A phenylalanine on a loop of the target, a thioredoxin family protein from Bacteroidota, lay at the heart of the site covered by a 78-residue minibinder. All structures were modelled, and the effect of each mutation on binding was computed rather than measured.

The target sequence was: MEFLTNKNFDQKVLHNEKPVLVEIMTSSCPNCAAFDPIYKATEQANAEKADFFQLNAEDYLSIAKRYKVFGVPTLLYFRHGILVKKKSGIQSQEKMEKSISLIIGFSPEEAAAHEHKSLIQKLFGK

The binder began as: SALERFAEELRGYSAEEVEDVFYELMFDYLYERGEFAVAASADDDDDDDDAFENELTLRFIEENPDETIREIRRRFRR

Here is the predicted structure of the unmutated complex.
């Protein structure tokens, strides 16, 4: 499982032609440790369909802030460089695979239409 | 409610104006208090919203409405 840095994030995530999953984690996170085998098994089963990465929020706090990550683990899904899903907590392999199957079919326009919106953005977005 | 008051006090601001300041303040608040890395256990329900983030956001609004409103207004000078 490859770790992202601020140096490679744009290339590996934002300019990727495939769906991208990014787990935001920390080294001392019990729930991240519990999630790790599920995430790795899901990567192995779906390596042809999507790229899977990890990012340590303690090392790259600015990226965690950019995507409004307030707890770990948090899973970010990107398609066509657009954040199309964000989910906090442990995710099942089945749920990750369902999400990959949905977003792999997005055009850039569909990805833009499904861009993740925060509660504040939904509240004020009219 | 605190949410309704928050929205009313900031009527006329764009979503981007409010969001940028709000989540910066919320992030710094949680990080300084050591609450940053706490997440829900297992959760595999709704695909629509992040219940964890939403609950934290609502709690922050309820606990810090006046200071947050004041800082947003100060940065955009309305």
């Amino acid at each position: 499982m490859e770790f992202l840095t601020n140096k490679n994030f744009d290339q590996k995530v934002l300019h990727n032609e495939k769906p991208v999953l990014v787990e935001i984690m920390t080294s001392s996170c019990p729930n991240c440790a519990a999630f790790d085998p599920i995430y790795k098994a899901t990567e192995q089963a779906n390596a042809e369909k999507a790229d899977f990465f990890q990012l340590n929020a303690e090392d790259y706090l600015s990226i965690a802030k950019r995507y409004k990550v307030f707890g770990v683990p948090t899973l970010l899904y990107f398609r066509h460089g657009i954040l199309v899903k964000k989910k906090s907590g442990i995710q099942s392999q089945e749920k990750m695979e369902k999400s990959i199957s949905l977003i792999i079919g997005f055009s850039p326009e569909e990805a833009a239409a499904h861009e993740h919106k925060s509660l504040i953005q939904k509240l004020f977005g009219k | 409610s605190a949410l309704e008051r928050f929205a009313e006090e900031l009527r006329g601001y764009s979503a981007e104006e409010v969001e940028d300041v709000f989540y910066e303040l919320m992030f710094d608040y949680l990080y300084e208090r050591g609450e940053f890395a706490v997440a829900a256990s297992a959760d595999d329900d709704d695909d629509d919203d992040d219940a964890f983030e939403n609950e934290l956001t609502l709690r922050f609004i309820e606990e810090n409405p006046d200071e947050t409103i004041r800082e947003i207004r100060r940065r955009f000078r309305r």

In the starting model, that phenylalanine, target Phe70, was surrounded by binder Tyr23, Met26, Phe27 and Leu30 from helix 2 and Phe36 from the long loop that followed. All three binder helices met a hydrophobic patch formed by target Leu119, Ile120, Leu123 and Phe124, while the loop's aspartates ran past target lysines. Each mutant was made from the best binder so far, termed the parent, and compared with it.

The first mutant, p.Val38Leu with p.Leu56Ile, was predicted to bind about as well as the parent and was not kept. In the loop, Leu38 formed a backbone hydrogen bond with target Val72, which valine had only grazed. Position 56 in helix 3 stayed at the fringe of target Phe70, and both sites remained aliphatic.

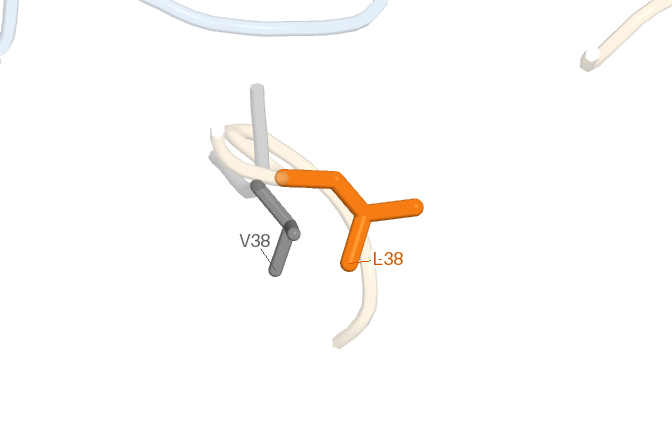
The site of p.Val38Leu, with the old side chain in gray and the new in orange; target residues, blue in close-ups, are here too distant to be drawn. In every panel, a dashed line is a polar contact in that particular model; the description keeps to bonds found in a majority of the models.

Combining p.Phe27Lys and p.Ile61Glu gave a poorer predicted binder, which was discarded. Phe27 had rested against target Leu61, Lys65 and Phe70, whereas lysine only brushed Leu61. In helix 3, position 61 lost its faint contact with target Ile120. Both mutations put charges near hydrophobic surface, so either could have been responsible.

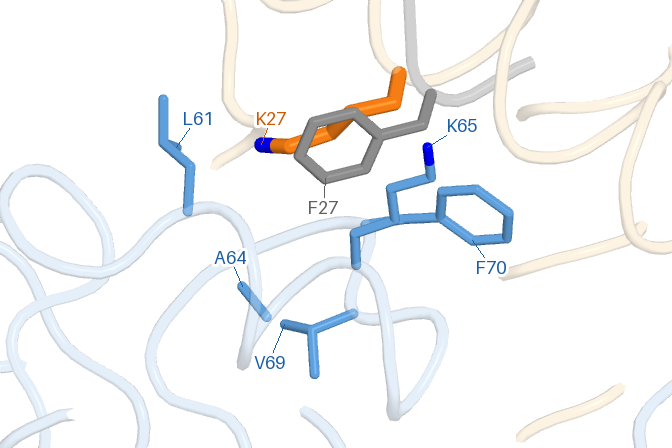
Mutation p.Phe27Lys beside target Leu61, Lys65 and Phe70.

Together, p.Leu30Ile, p.Glu35Asn, p.Ser41Ala and p.Asp44Lys left predicted binding essentially unchanged, and the parent stood. Ile30 preserved the hydrophobic contact with target Phe70, and loop positions 35 and 41 had been marginal from the outset. Lys44 gave up the aspartate's contacts with target Lys95, which therefore seemed dispensable.

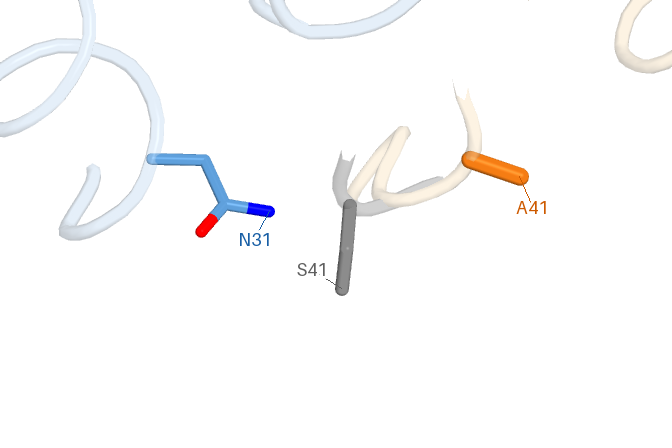
Mutation p.Ser41Ala near target Asn31.

The charge reversal p.Asp28Arg in helix 2 was predicted to be neutral and was not retained. Asp28 had formed a salt bridge with target Lys65, while arginine found no lasting partner. That ion pair apparently contributed little, as is common where water competes for the charges.

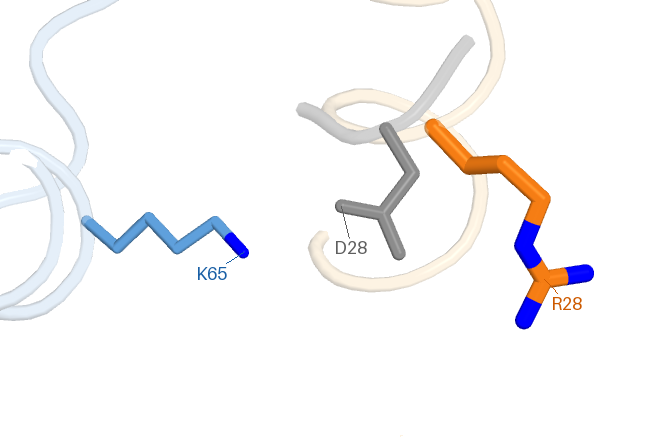
Mutation p.Asp28Arg with target Lys65.

The loop mutations p.Asp43Glu and p.Asp49Ser made no appreciable difference to predicted binding and were set aside. Position 43 lost its slight contact with target Lys87 and Ile90. Ser49 forfeited a salt bridge to target Lys122 but kept the hydrogen bond to target Lys87, which used the binder's backbone and needed no acidic side chain.

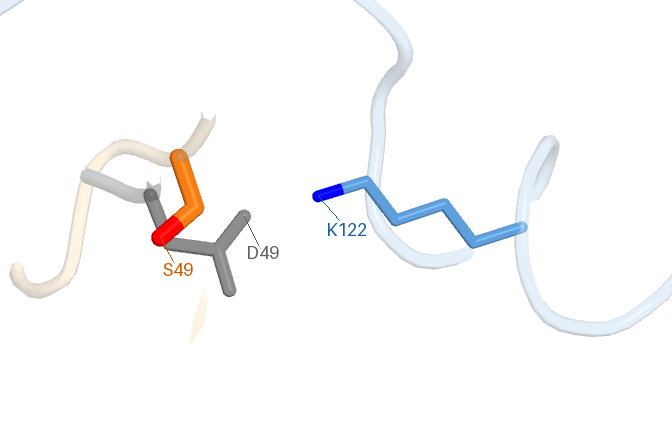
Mutation p.Asp49Ser alongside target Lys122.

A mutant carrying p.Phe27Met and p.Ala37Phe was predicted to bind much like the parent, which remained in place. Methionine, flexible but still hydrophobic, held on to target Lys65 and Phe70, though not Leu61. In the loop, Phe37 made backbone hydrogen bonds with target Phe70 and Val72, where alanine had made only glancing contact.

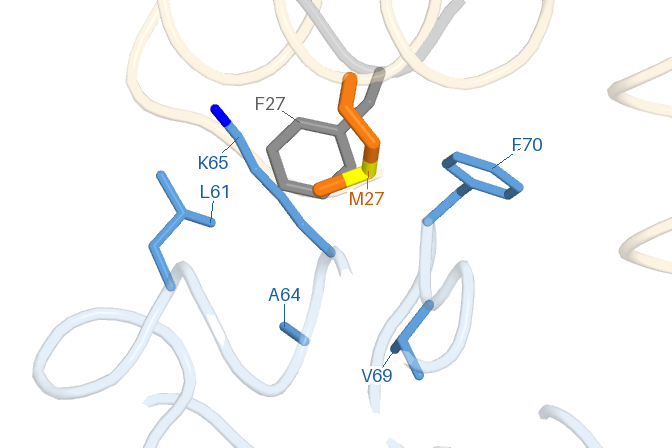
Mutation p.Phe27Met among target Leu61, Lys65 and Phe70.

The single mutation p.Glu19Asp was predicted to boost binding, and this mutant became the parent. From helix 2, Asp19 kept the salt bridge with target Lys68, the hydrogen bond to target Ser118 and the contact with target Gln121, but now leaned on target Ile120 instead of Lys68. Elsewhere, binder Phe52 gained contact with target Phe70. Since the charge was the same, the shorter side chain may simply have fitted better.

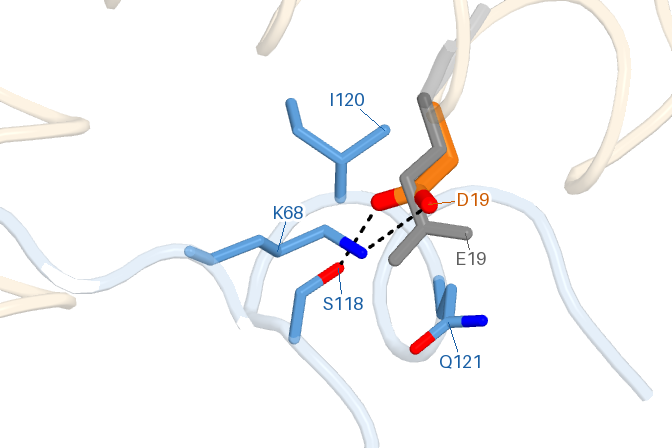
Mutation p.Glu19Asp with target Lys68, Ser118, Ile120 and Gln121.

Two further helix 2 mutations, p.Glu24Asp and p.Met26Thr, were predicted to diminish binding and were dropped. Position 24 hardly engaged the target in either form. Met26 had lain against target Phe70, which the short, polar threonine scarcely reached, and binder Phe27 lost that ring too. Thinner packing around it was the likelier cause, although neither mutation was tested alone.

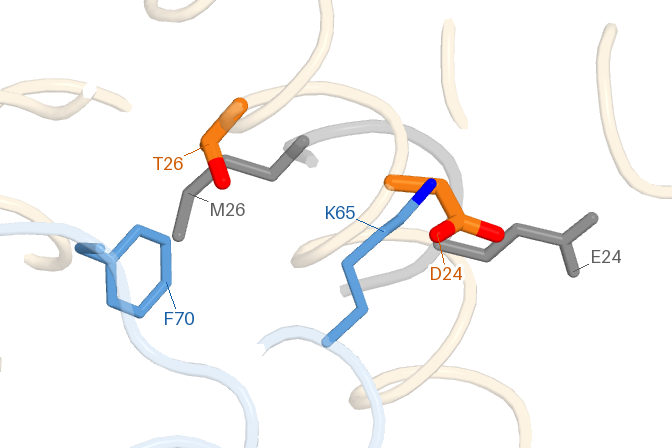
Mutations p.Met26Thr and p.Glu24Asp near target Lys65 and Phe70.

With p.Ala37Leu and p.Glu53Val, the design was predicted to bind better, and both were carried forward. Leu37 retained the backbone hydrogen bond that alanine made with target Phe70 in this parent, and exchanged contact with target Val72 for target Ala57 and Val69. In helix 3, Val53 traded polar bonds to target Lys86 and His116 for packing against target Phe70. Added hydrophobic contact plausibly helped, but the credit could not be divided.

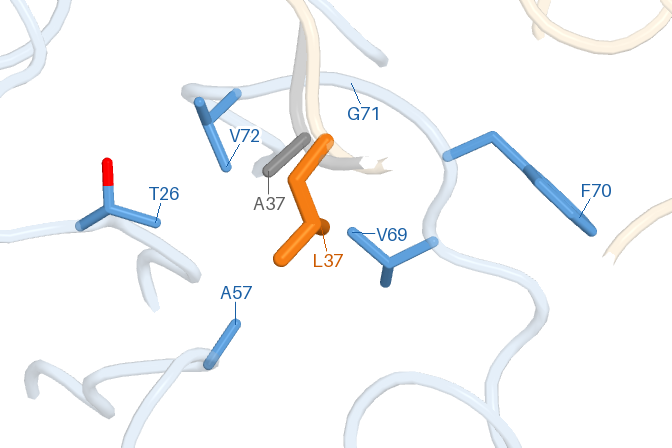
Mutation p.Ala37Leu amid target Thr26, Ala57, Val69, Phe70 and Val72.

The combination of p.Ala15Glu, p.Val18Ala, p.Asp19Ser and p.Leu37Ala was a far poorer predicted binder and was rejected. In helix 2, Glu15 gained a salt bridge with target Lys117, Ser19 lost the one with target Lys68, and Ala18 no longer reached target Ile120. Ala37 surrendered the leucine's contacts with target Ala57 and Val69. Shrinking two hydrophobic side chains offered a reasonable explanation, though no single cause was isolated.

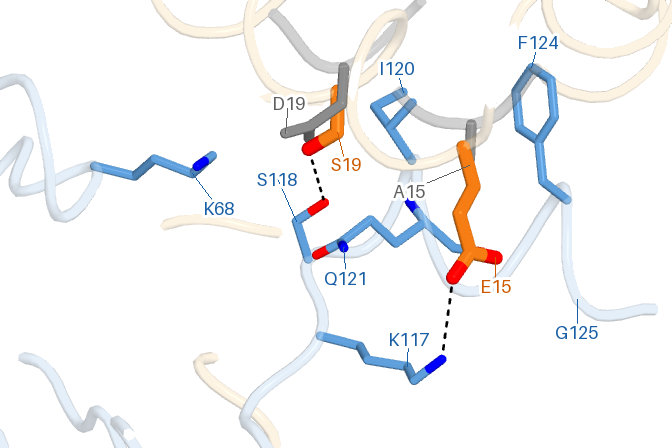
Mutations p.Asp19Ser and p.Ala15Glu with target Lys68, Lys117, Ser118 and Phe124.

Introducing p.Ala40Gln into the loop preserved predicted binding and left the parent in place. Alanine had nestled against target Gly71 and Ser88, its backbone bonded to target Asn31 and Val72, whereas the larger glutamine touched the area only lightly. New contacts from binder Glu24 and Asp28 to target Lys65 may have offset the loss.

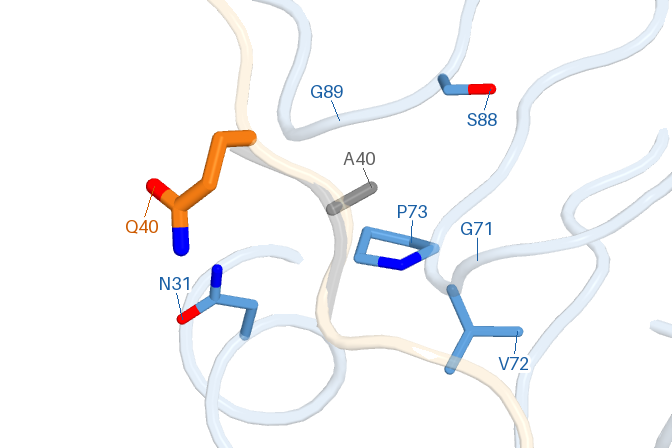
Mutation p.Ala40Gln beside target Asn31, Gly71, Val72 and Ser88.

At the adjacent position, p.Ala39Ser yielded an equivalent predicted binder and was not adopted. Serine hydrogen-bonded to target Asn31, including its backbone, where alanine had merely come close. Such bonds may only repay the cost of taking a hydroxyl out of water.

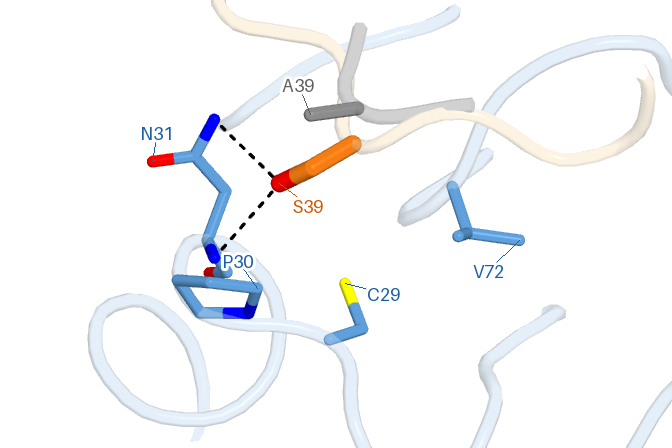
Mutation p.Ala39Ser near target Cys29, Pro30, Asn31 and Val72.

In helix 3, p.Asn54Asp was predicted neither to boost nor to diminish binding, so asparagine stayed. The two side chains are almost the same size and both lay against target Leu119, suggesting that this contact was indifferent to the added charge.

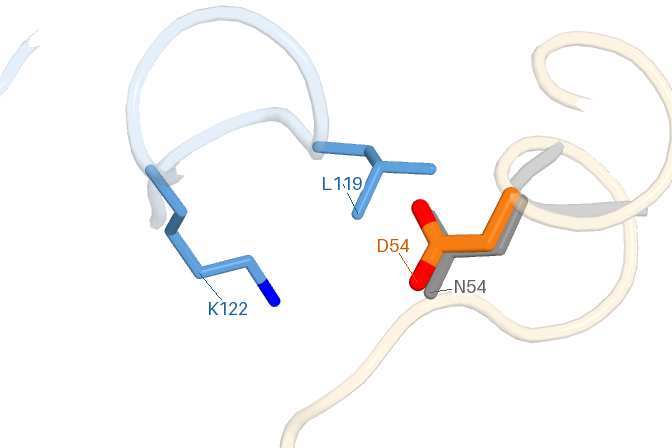
Mutation p.Asn54Asp with target Leu119 and Lys122.

A mutant bearing p.Ala7Ile, p.Ser41Val, p.Asp47Pro and p.Asp49Ser was a better predicted binder and replaced the parent. Ile7 in helix 1 only skimmed target Leu123, on which alanine had rested, and loop position 41 remained peripheral. Pro47 lost the aspartate's bonds to target Lys87, and Ser49 lost the salt bridge to target Lys122. These local contacts did not explain the gain. Proline may have stiffened the loop, where binder Asp43 and Asp44 now paired with target Lys95 and Lys87, respectively.

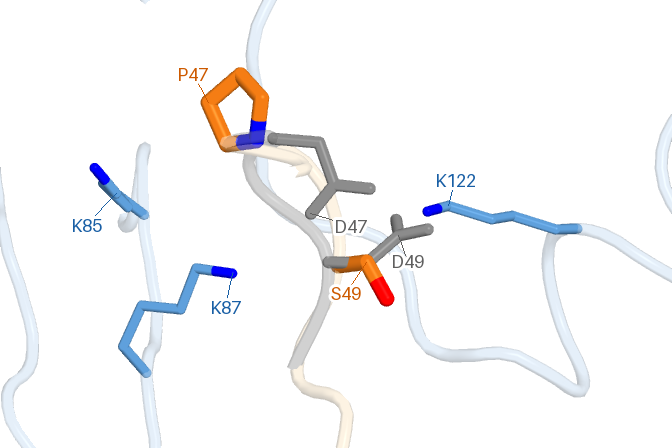
Mutations p.Asp49Ser and p.Asp47Pro alongside target Lys85, Lys87 and Lys122.

The set p.Leu3Phe, p.Leu30Val, p.Phe36Gly and p.Ala40Thr was predicted to bind worse and was abandoned. Phe3 in helix 1 made firmer contact with target Leu123, and Thr40 added hydrogen bonds to target Asn31 and Gly89. However, Val30 largely withdrew from target Phe70, and Gly36 lacked the ring that had covered target Leu61 and Phe70. These hydrophobic losses probably outweighed the additions.

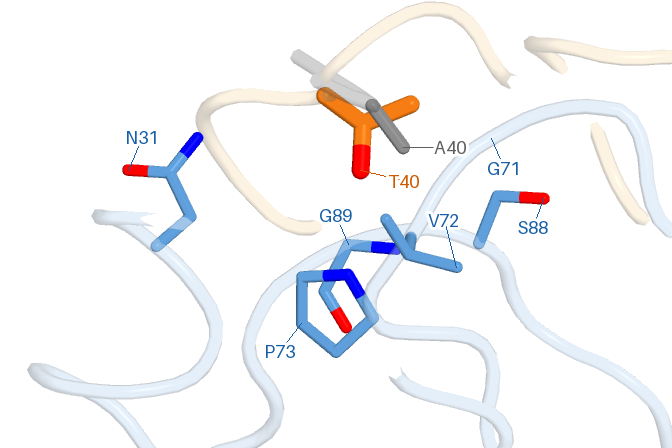
Mutation p.Ala40Thr among target Asn31, Gly71, Val72, Ser88 and Gly89.

Pairing p.Asp19Ala with p.Ile72Val left predicted binding about level, and neither was kept. Binder position 72, in helix 3, stayed clear of the target. Ala19 still touched target Ile120 but could not make the polar bonds to target Lys68 and Ser118. This suggested that the earlier gain at position 19 owed more to compactness than to those bonds.

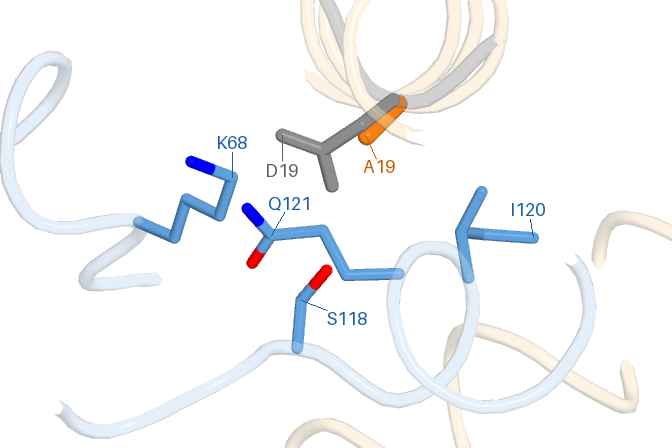
Mutation p.Asp19Ala beside target Lys68, Ser118, Ile120 and Gln121.

On its own, p.Val18Gly was predicted to diminish binding severely, and valine was retained. Val18 had spanned target Ile120 and Phe124, while glycine kept only a trace of contact with the former. Glycine probably left a hydrophobic gap and may also have loosened helix 2. The result agreed with the large loss in the mutant that included alanine here.

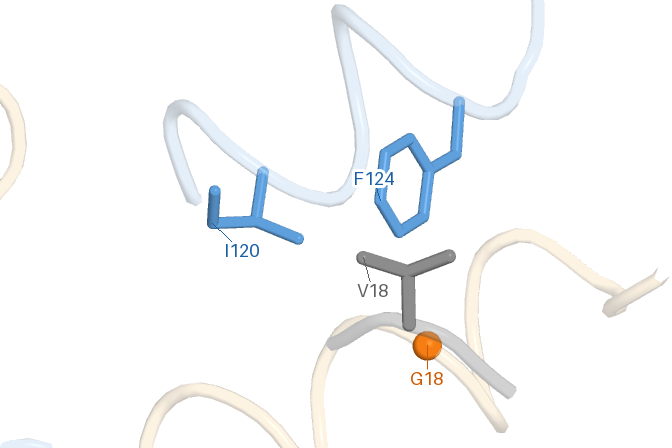
Mutation p.Val18Gly facing target Ile120 and Phe124.

The mutant with p.Phe27Trp, p.Leu30His, p.Phe36Leu and p.Ser49Thr was predicted to bind comparably to the parent and did not displace it. Trp27 kept the phenylalanine's contacts and added target Ala64, His30 and Leu36 both stayed against target Phe70, and Thr49 preserved the backbone bond to target Lys87. The cluster around the target's ring thus seemed tolerant of side chains large enough to reach it.

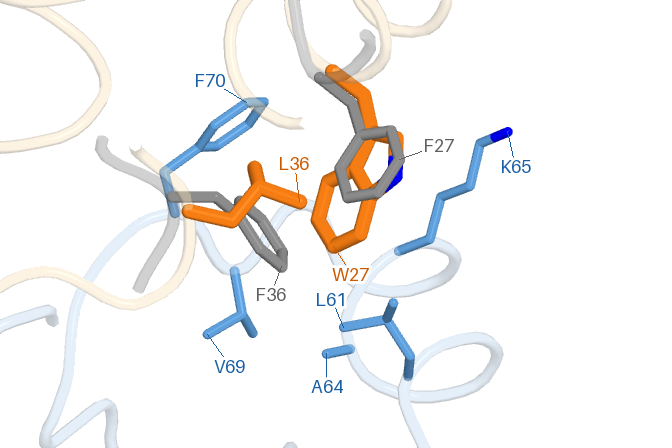
Mutations p.Phe27Trp and p.Phe36Leu with target Leu61, Ala64, Lys65 and Phe70.

The loop mutation p.Asp43Asn had little predicted effect on binding and was not taken up. The neutral amide lost the salt bridge with target Lys95 and formed nothing steady in its place, again implying that an individual ion pair counted for little.

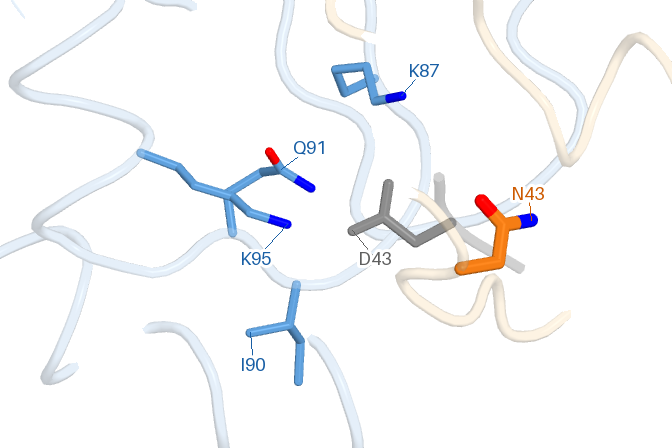
Mutation p.Asp43Asn near target Lys87, Ile90, Gln91 and Lys95.

The best design overall carried p.Ala7Ile, p.Glu19Asp, p.Ala37Leu, p.Ser41Val, p.Asp47Pro, p.Asp49Ser and p.Glu53Val. It was predicted to bind far better than the starting design, with a confidently modelled interface.

Its sequence was: SALERFIEELRGYSAEEVDDVFYELMFDYLYERGEFLVAAVADDDDPDSDAFVNELTLRFIEENPDETIREIRRRFRR

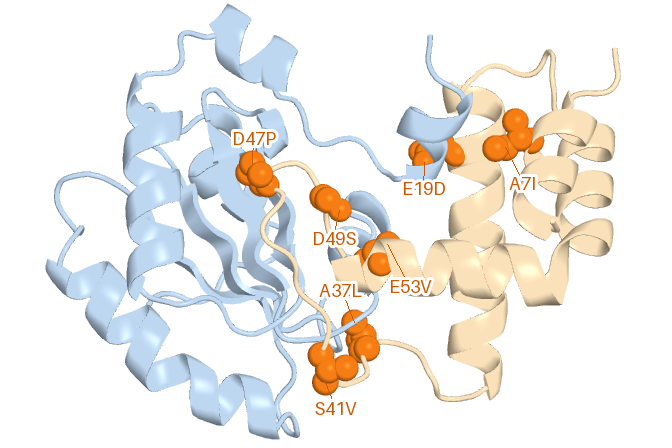
The final complex, with the target in pale blue, the binder in pale orange and the side chains that differ from the start as orange spheres.

Taken together, the predictions favored a binder that covered two hydrophobic regions. Target Ile120 and Phe124 called for a nonpolar side chain such as valine at binder position 18, the clearest individual requirement. Binder Phe6, Leu10, Ala15 and Phe22 shared that surface, and a compact residue at position 19 was preferred to glutamate. Target Phe70 and its neighbors were best enclosed by substantial, mostly hydrophobic side chains, supplied by binder Tyr23, Met26, Phe27, Leu30, Phe36 and Phe52, with Leu37 and Val53 favored as a pair.

The models also placed the binder's loop backbone at positions 37, 38 and 40 in hydrogen bonds with target Phe70 and Val72, whereas single salt bridges to the target's lysines were generally expendable and extra hydrogen bonds brought no clear benefit. The predictions weighed most strongly against truncating binder Val18. On the evidence of combined mutations, they also disfavored lysine at position 27 and small side chains at positions 26, 30 and 36, each of which left target Phe70 less well covered.